# Design review: a minibinder for a bacterial Aha1-like domain

The starting design is a helical minibinder of 69 residues, set against a bacterial Activator of Hsp90 ATPase homologue 1/2-like C-terminal domain-containing protein.

Target: MNSTHTATPEFSITRTFDVPRELVWRAWTEEDQLAQWLRPFGVSTDSVAFDVRVGGRYSYTMTNDETGETFPTGGVFLEVEPMDRLVFTWGEPDAPVETAPVITLTFVANEPARTELVFHLRGFEGRPGDGFVYDGWDEALRNFGRHLAGEPLA

Starting binder: MSKEEILKKARKAAKEGDDEEILEVFKEVKKIMGFGSALMYPRLVVYVRKGDKEKIKRILDSLEKFFNR

The two are predicted to dock like this:
């Protein structure tokens, strides 16, 4: 963590889903589910491979539907606490773990059939409407919610 | 190309609706900012093609803020 007077950029998105915590966890850790929802609007995702264990690696390839440009994506799992917490790096698949952005997911079950997901990203500044990393993840999480509800994705 | 030069070119191309120049500037942005910014930049191209001036401005403002870190 940088301790200078310039803070490390970060942001959080909190979403609530009307499903048990186990279903939210599985949708984030099972390849066949990830392949369906893990994309912002206007993006296709393929080649999903997730080894969900501490030190395990993951990857997927995003393709921008408008431009056709591909972005191999991946990282390393740093913490895996089933149905509670998932921490992993996010970037190019071979990005150094020490400098890659870090996503932290926290799964909170305030009620048996309702789950609060806190998505935190360190390494990028973000706010609603930025057209950047915040909006991209917000859109992916909206597709995630539709996936959990059995609805068509955007 | 410097960050300032990139921003100037991007804002000019967006004002003129020059989709090809936006794509060229995007290549330079990707070299400087790397992975995360490169994944988000294609949204600017979509908004330029649609003429969505408000969203174009917001994306360019966010890019400028990122460059000034």
């Amino acid at each position: 963590m940088n301790s200078t007077h310039t803070a490390t950029p970060e942001f959080s998105i909190t979403r609530t889903f009307d499903v048990p915590r186990e279903l939210v966890w599985r949708a984030w850790t099972e390849e066949d589910q990830l392949a369906q929802w893990l994309r912002p609007f206007g993006v296709s995702t393929d080649s999903v491979a997730f080894d969900v264990r501490v030190g395990g690696r993951y990857s997927y390839t995003m393709t921008n539907d408008e431009t056709g440009e591909t972005f191999p994506t991946g990282g390393v799992f740093l913490e895996v606490e089933p149905m509670d917490r998932l921490v992993f790096t996010w970037g190019e698949p071979d990005a150094p773990v020490e400098t890659a952005p870090v996503i932290t997911l926290t799964f909170v079950a305030n009620e048996p059939a309702r789950t609060e997901l806190v998505f935190h990203l360190r390494g990028f500044e973000g706010r609603p409407g930025d057209g950047f990393v915040y909006d991209g993840w917000d859109e992916a999480l909206r597709n995630f919610g539709r996936h959990l509800a059995g609805e068509p994705l955007a | 190309m410097s960050k300032e030069e990139i921003l100037k070119k991007a804002r000019k191309a967006a004002k003129e609706g020059d989709d090809e120049e936006i794509l060229e500037v995007f290549k330079e942005v990707k070299k400087i900012m790397g992975f995360g910014s490169a994944l988000m930049y294609p949204r600017l191209v979509v908004y330029v093609r649609k003429g969505d001036k408000e969203k174009i401005k917001r994306i360019l403002d966010s890019l400028e803020k990122f460059f000034n870190r």

The binder's third helix supplies much of the interface. Its F35, A38 and L39 lie against the target's strand residues M62, F71 and T73 and the W90 loop. Binder M33, M40, I59, L63 and F66 gather around the target loop bearing F124, G131 and F132. Binder K30, R43 and R49 form salt bridges with target E69, E139 and E66, respectively.

All structures and outcomes here are computed, and none has been measured. Each round mutates the best design so far, called the template, and is judged against it.

## 1. L39→I

Binder L39, in the third helix, rests against target M62 and W90. Isoleucine is predicted to be tolerated, and the template stays. It keeps W90 and trades M62 for target F132 and G136, suggesting that this spot accepts more than one hydrophobic shape.

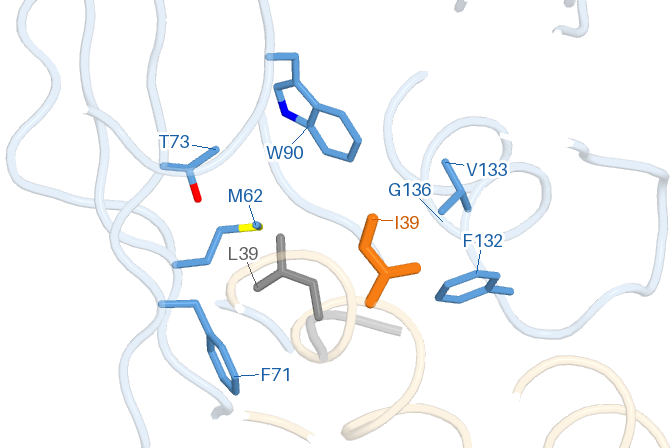
L39→I near target M62, W90, F132 and G136, with the old side chain gray, the new one orange and target residues blue. Dashes in these pictures mark polar contacts in a single prediction; some don't hold up in repeat predictions, and the text doesn't count them.

## 2. L63→E

In the binder's fourth helix, L63 contacts target F132. The mutation is predicted to be damaging. No reliable binding pose emerges, perhaps because a carboxylate is costly to bury beside an aromatic ring.

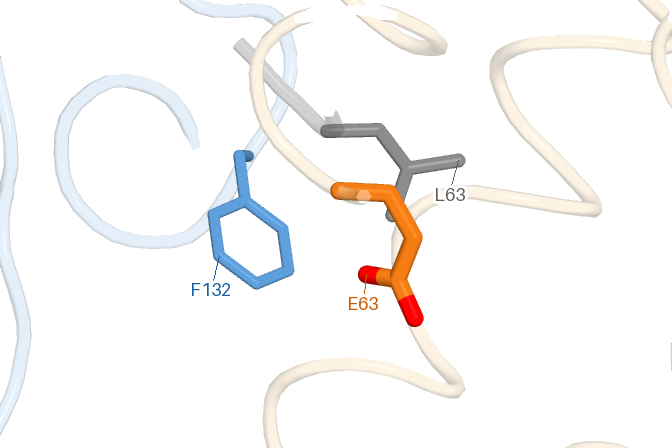
L63→E beside target F132.

## 3. R49→Q

Binder R49, in the third helix, forms a salt bridge with target E66. The prediction for glutamine is damaging, and the binder cannot be placed with confidence. A neutral amide cannot replace the charge pairing, which may help position the helix.

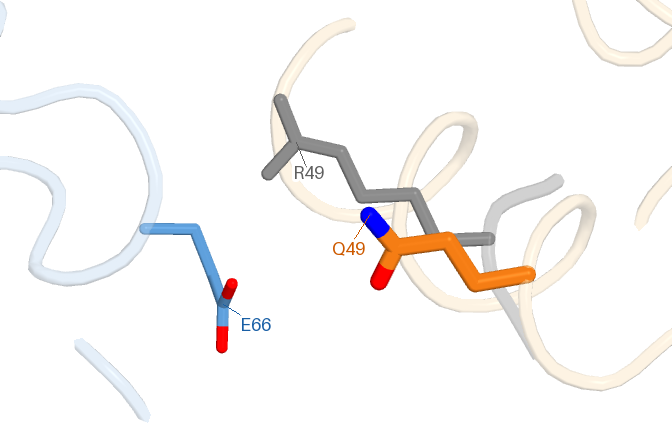
R49→Q near target E66, with the variant overlaid on the template's pose.

## 4. A38→R

The small A38 of the binder's third helix sits against target F71. Arginine here is predicted to be damaging. The pose becomes uncertain, so any explanation is tentative, but a long, positive side chain may fit poorly against this strand.

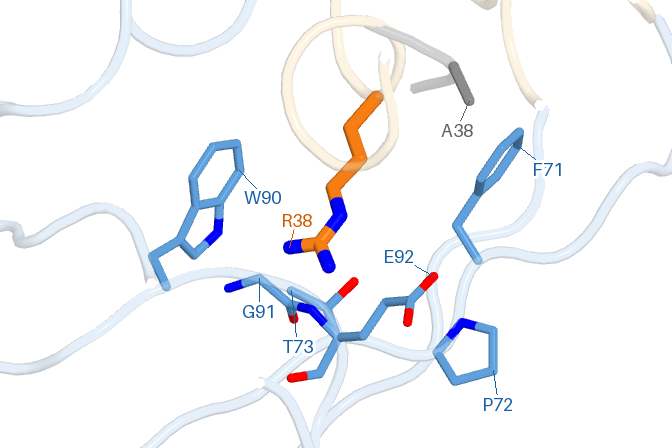
A38→R near target F71, T73 and W90, with the variant overlaid on the template's pose.

## 5. A38→E/L39→A

Binder A38 touches target F71, while its neighbor L39 meets target M62 and W90. Together the mutations are predicted to be tolerated, leaving the template unchanged. E38 still lies against F71, and A39 only grazes target G131 and F132. Position 38 can evidently hold more than a methyl group in this setting, though one mutation could be offsetting the other.

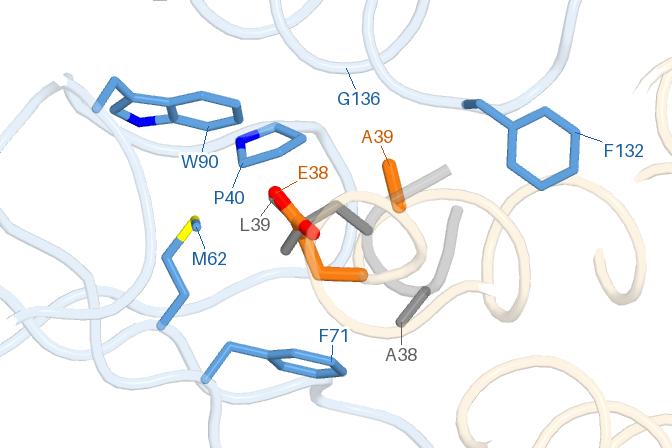
A38→E/L39→A near target M62, F71, W90 and F132, with the template binder overlaid on the variant's pose.

## 6. F35→V/V46→D

Both positions are in the binder's third helix. F35 covers target T73, W90, G91 and E92, whereas V46 has no consistent target partner. The pair is predicted to be strongly advantageous and becomes the template.

V35 retains T73, W90 and G91, and its backbone hydrogen-bonds to E92. D46 makes no stable contact. Elsewhere, binder K30 gains a hydrogen bond to the backbone of target T70, and binder Y41 meets target N64 and hydrogen-bonds to T67. The smaller valine may let the helix seat better, but neither mutation is tested alone, so the credit belongs to the pair.

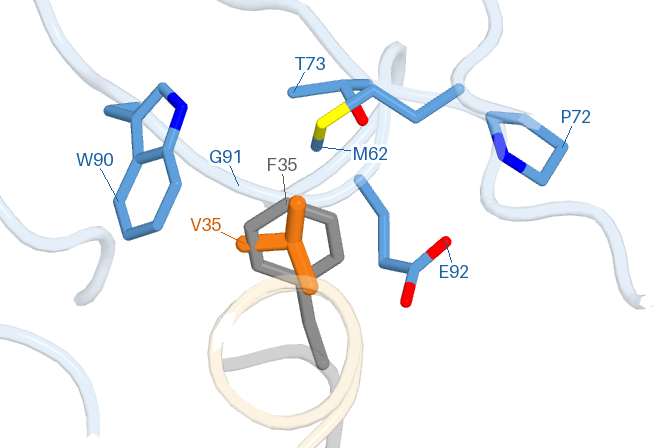
F35→V among target T73, W90, G91 and E92.

## 7. A38→K

In the new template, binder A38 contacts target M62 and F71. Lysine is predicted to be damaging. The binder adopts a different pose, with K38 against target G131, F132 and D135 and salt-bridged to E139. Since arginine also fares poorly while glutamate passes alongside L39→A, positive charge or extra reach may be the difficulty.

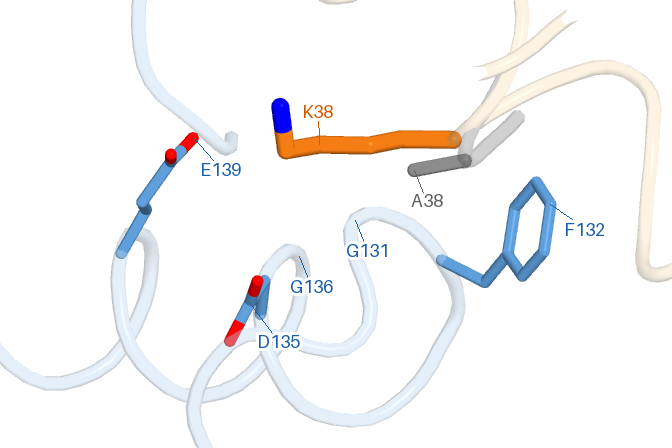
K38 from A38→K near target F132, D135 and E139, with the template binder overlaid on the variant's pose.

## 8. F66→L

Binder F66, in the fourth helix, lies against target F124 and F132. The swap is predicted to be damaging. Leucine reaches only F132, and binder L39 loses target M62, W90 and V133, although binder L23 and R58 find new contacts. The larger ring probably helps by spanning both target phenylalanines.

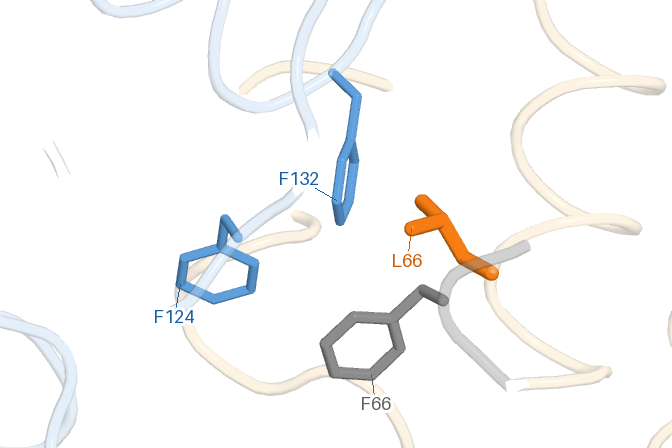
F66→L beside target F124 and F132.

## 9. S37→R/R69→N

Binder S37, in the third helix, only brushes target F71, and the terminal R69 touches target P9. This combination is predicted to be severely damaging. No dependable pose remains. Arginine might crowd the interface at 37, but its effect cannot be separated from the change at 69.

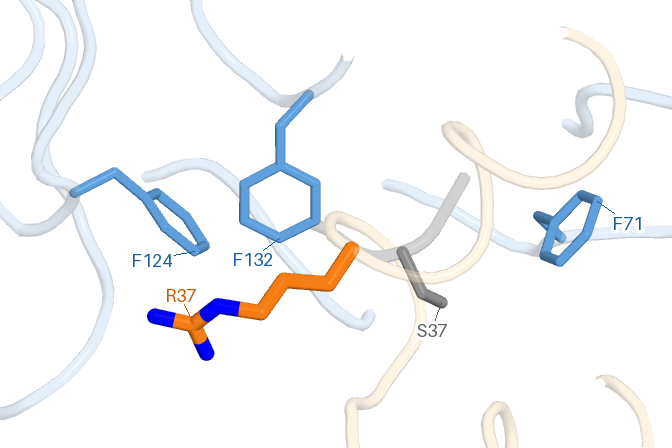
S37→R near target F71, F124 and F132.

## 10. R43→Y

From the third helix, binder R43 contacts target G131 and D135, hydrogen-bonds to the D135 backbone and forms a salt bridge with E139. Tyrosine is predicted to be damaging. It keeps the G131 and D135 interactions and hydrogen-bonds to E139, while binder Y41 loses its hydrogen bond to target T67. Accommodating the hydroxyl may shift the helix, though the local contacts offer no clear explanation.

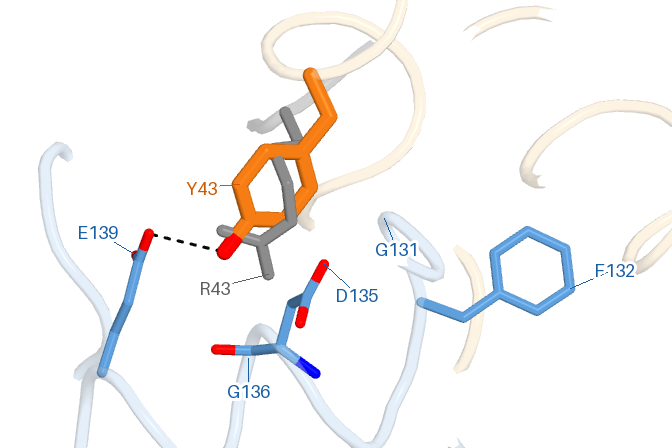
R43→Y near target G131, D135 and E139.

## 11. P42→I

Binder P42, within the third helix, touches the target's V43. The computed effect of isoleucine is damaging. It contacts target N64 instead, and binder L39 comes away from target M62, W90 and V133. Proline may give the helix a local shape that suits this surface.

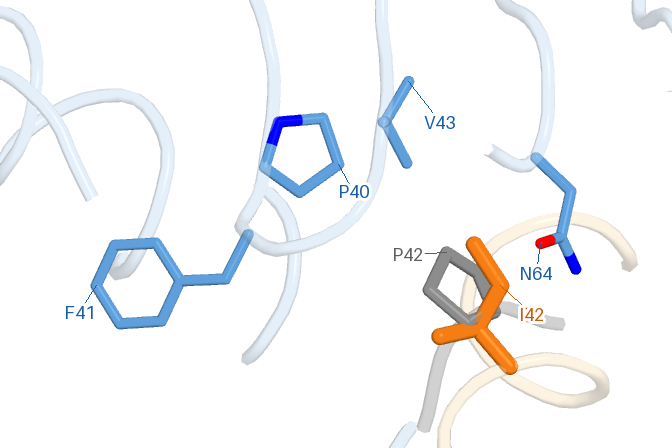
Binder P42→I near target P40, F41, V43 and N64.

## 12. R43→F

Binder R43 again starts against target G131 and D135, paired with E139. Phenylalanine is predicted to be advantageous, and this variant becomes the template. The ring lies across G131, D135, G136 and E139, so the salt bridge proves dispensable. Glycines leave backbone exposed, which may offer a good bed for a flat, nonpolar group. Tyrosine's poorer showing then points to its hydroxyl as the liability.

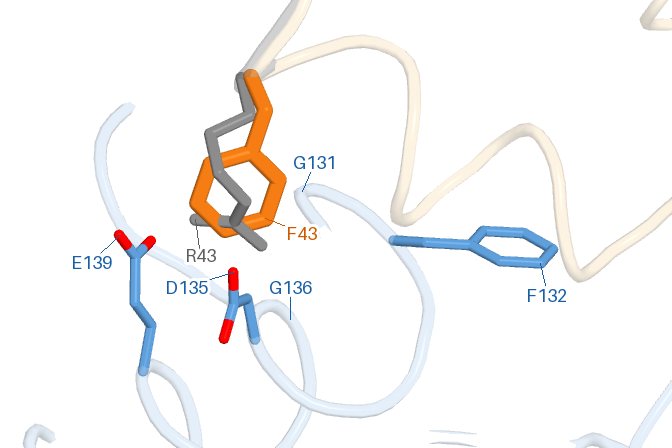
R43→F near target G131, D135, G136 and E139.

## 13. K30→R/F43→R

Binder K30, in the second helix, pairs with target E69, hydrogen-bonds to the T70 backbone and touches F71. Binder F43 covers target G131, D135, G136 and E139. The double mutation is predicted to be heavily damaging.

R30 preserves the lysine's interactions, while R43 keeps G131 and bridges to E139 but no longer covers D135 or G136. Binder F26, Y41 and V45 also lose interactions, despite gains at V35 and A38. Undoing round 12 probably explains part of the drop, and the share due to K30→R is unknown.

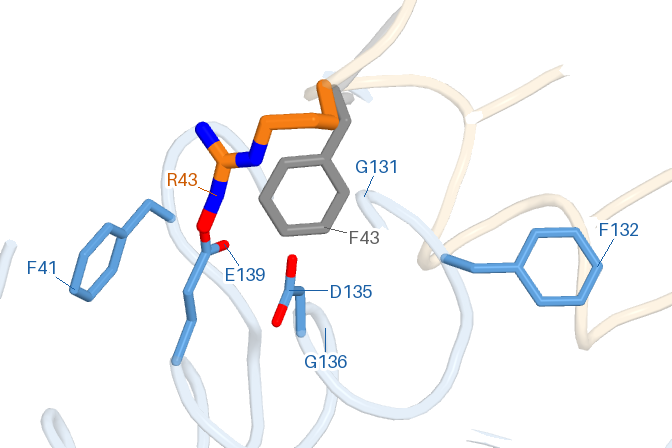
F43→R near target G131, D135, G136 and E139.

## 14. F26→I/M33→W

In the binder's second helix, F26 meets target F71 and M33 meets target F132. Prediction marks the pair as severely damaging. I26 has no lasting target contact, while W33 spreads over F124, F132 and V133. Binder L39, Y41 and P42 each lose a contact. The bulky indole may displace the third helix, or the missing ring at 26 may matter, and this round cannot distinguish them.

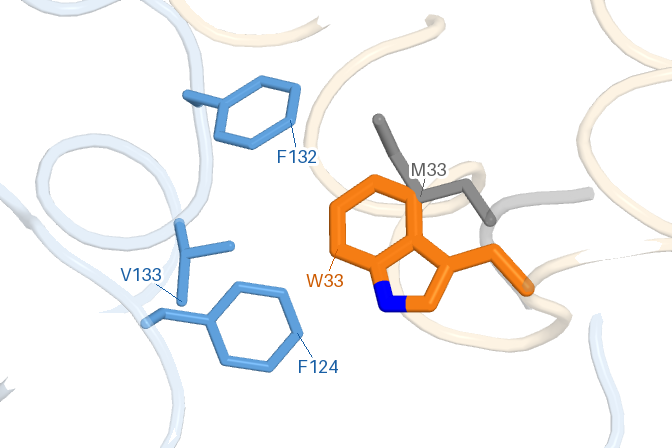
M33→W near target F124, F132 and V133.

## 15. R58→Q

Binder R58, in the fourth helix, skims target G129 and D130. Glutamine is predicted to be tolerated, and the template keeps arginine. Q58 just reaches G129, consistent with a peripheral position whose charge contributes little.

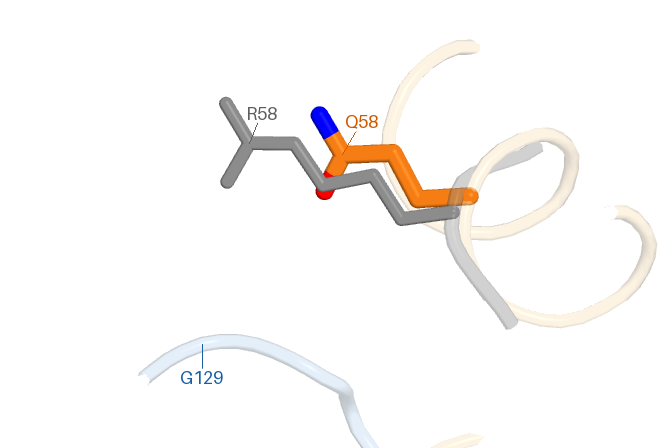
R58→Q beside target G129.

## 16. K65→V

Further along that helix, binder K65 sits near the likewise positive target R127. The predicted effect is neutral, so the template stands. Valine removes the like-charge pairing and lightly touches target E125. Any repulsion is probably weak, as expected for flexible side chains that can turn toward solvent.

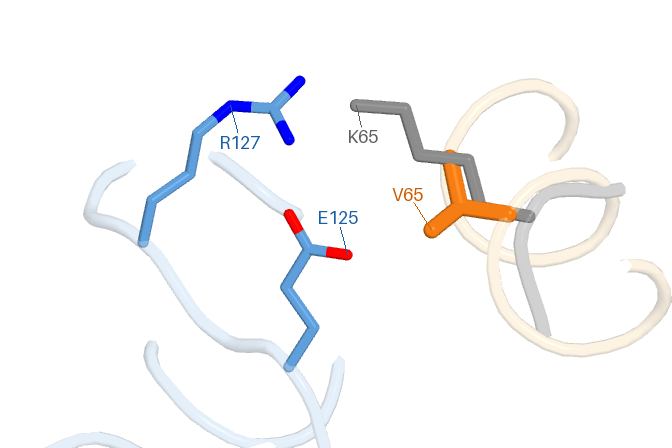
K65→V near target E125 and R127.

## 17. G36→F

Binder G36, early in the third helix, makes only glancing contact with target F124, F132 and V133. Phenylalanine is predicted to be advantageous and is carried forward. Its ring nestles among target W90, G91, P101, F124 and F132, apparently filling a hydrophobic hollow that glycine leaves empty. Neighboring binder V35 gives up W90 but gains F71 and E92, while binder F26 loses F71 and L39 loses target W137.

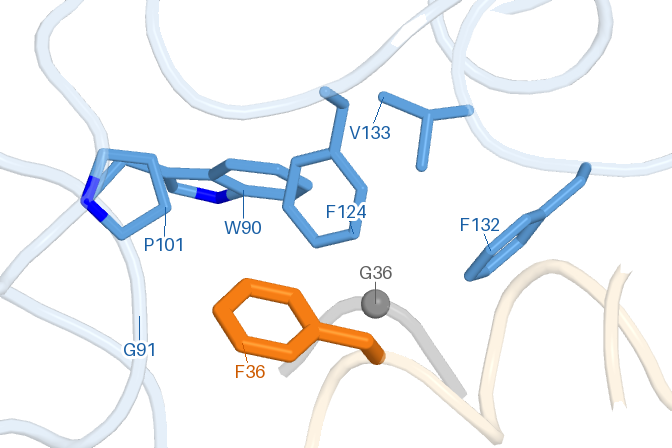
G36→F among target W90, G91, P101, F124 and F132.

## The final design and what the target wants

The best design carries F35→V/G36→F/R43→F/V46→D. It is predicted to be far better than the start, and its interface is modelled with confidence.

Final binder: MSKEEILKKARKAAKEGDDEEILEVFKEVKKIMGVFSALMYPFLVDYVRKGDKEKIKRILDSLEKFFNR

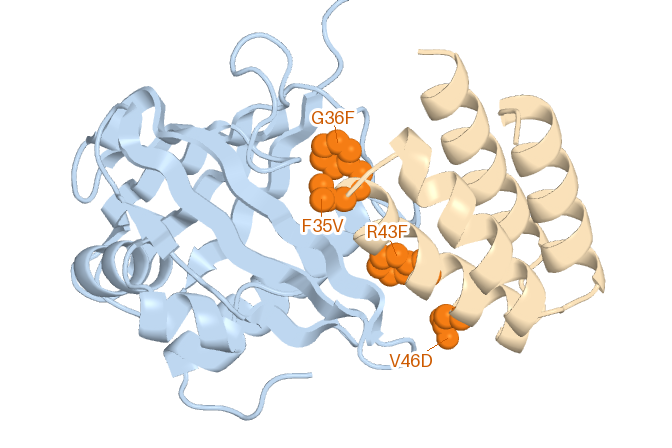
The final complex, with the target pale blue, the binder pale orange and side chains that differ from the start as orange spheres.

The predictions favor a nonpolar center built on the binder's third helix. Phenylalanine at binder 36 fills the space among target W90, P101, F124 and F132. Another at 43 lies over target G131 and G136 and outperforms both arginine and tyrosine. Valine at 35 fits beside target G91 and E92, though its benefit is seen only together with D46.

Around this center, the predictions favor keeping binder F66 against target F124, leucine rather than an acid at 63, and proline at 42. Binder R49 should keep its pairing with target E66. Binder K30 pairs with target E69, but its importance is never isolated. Positions 39, 58 and 65 accept the substitutions tried.

The changes to avoid are arginine or lysine at binder 38 and the combinations S37→R/R69→N, F26→I/M33→W and K30→R/F43→R. An added contact or salt bridge is no guarantee of a predicted gain here, especially when the third helix loses interactions elsewhere or the binder changes pose.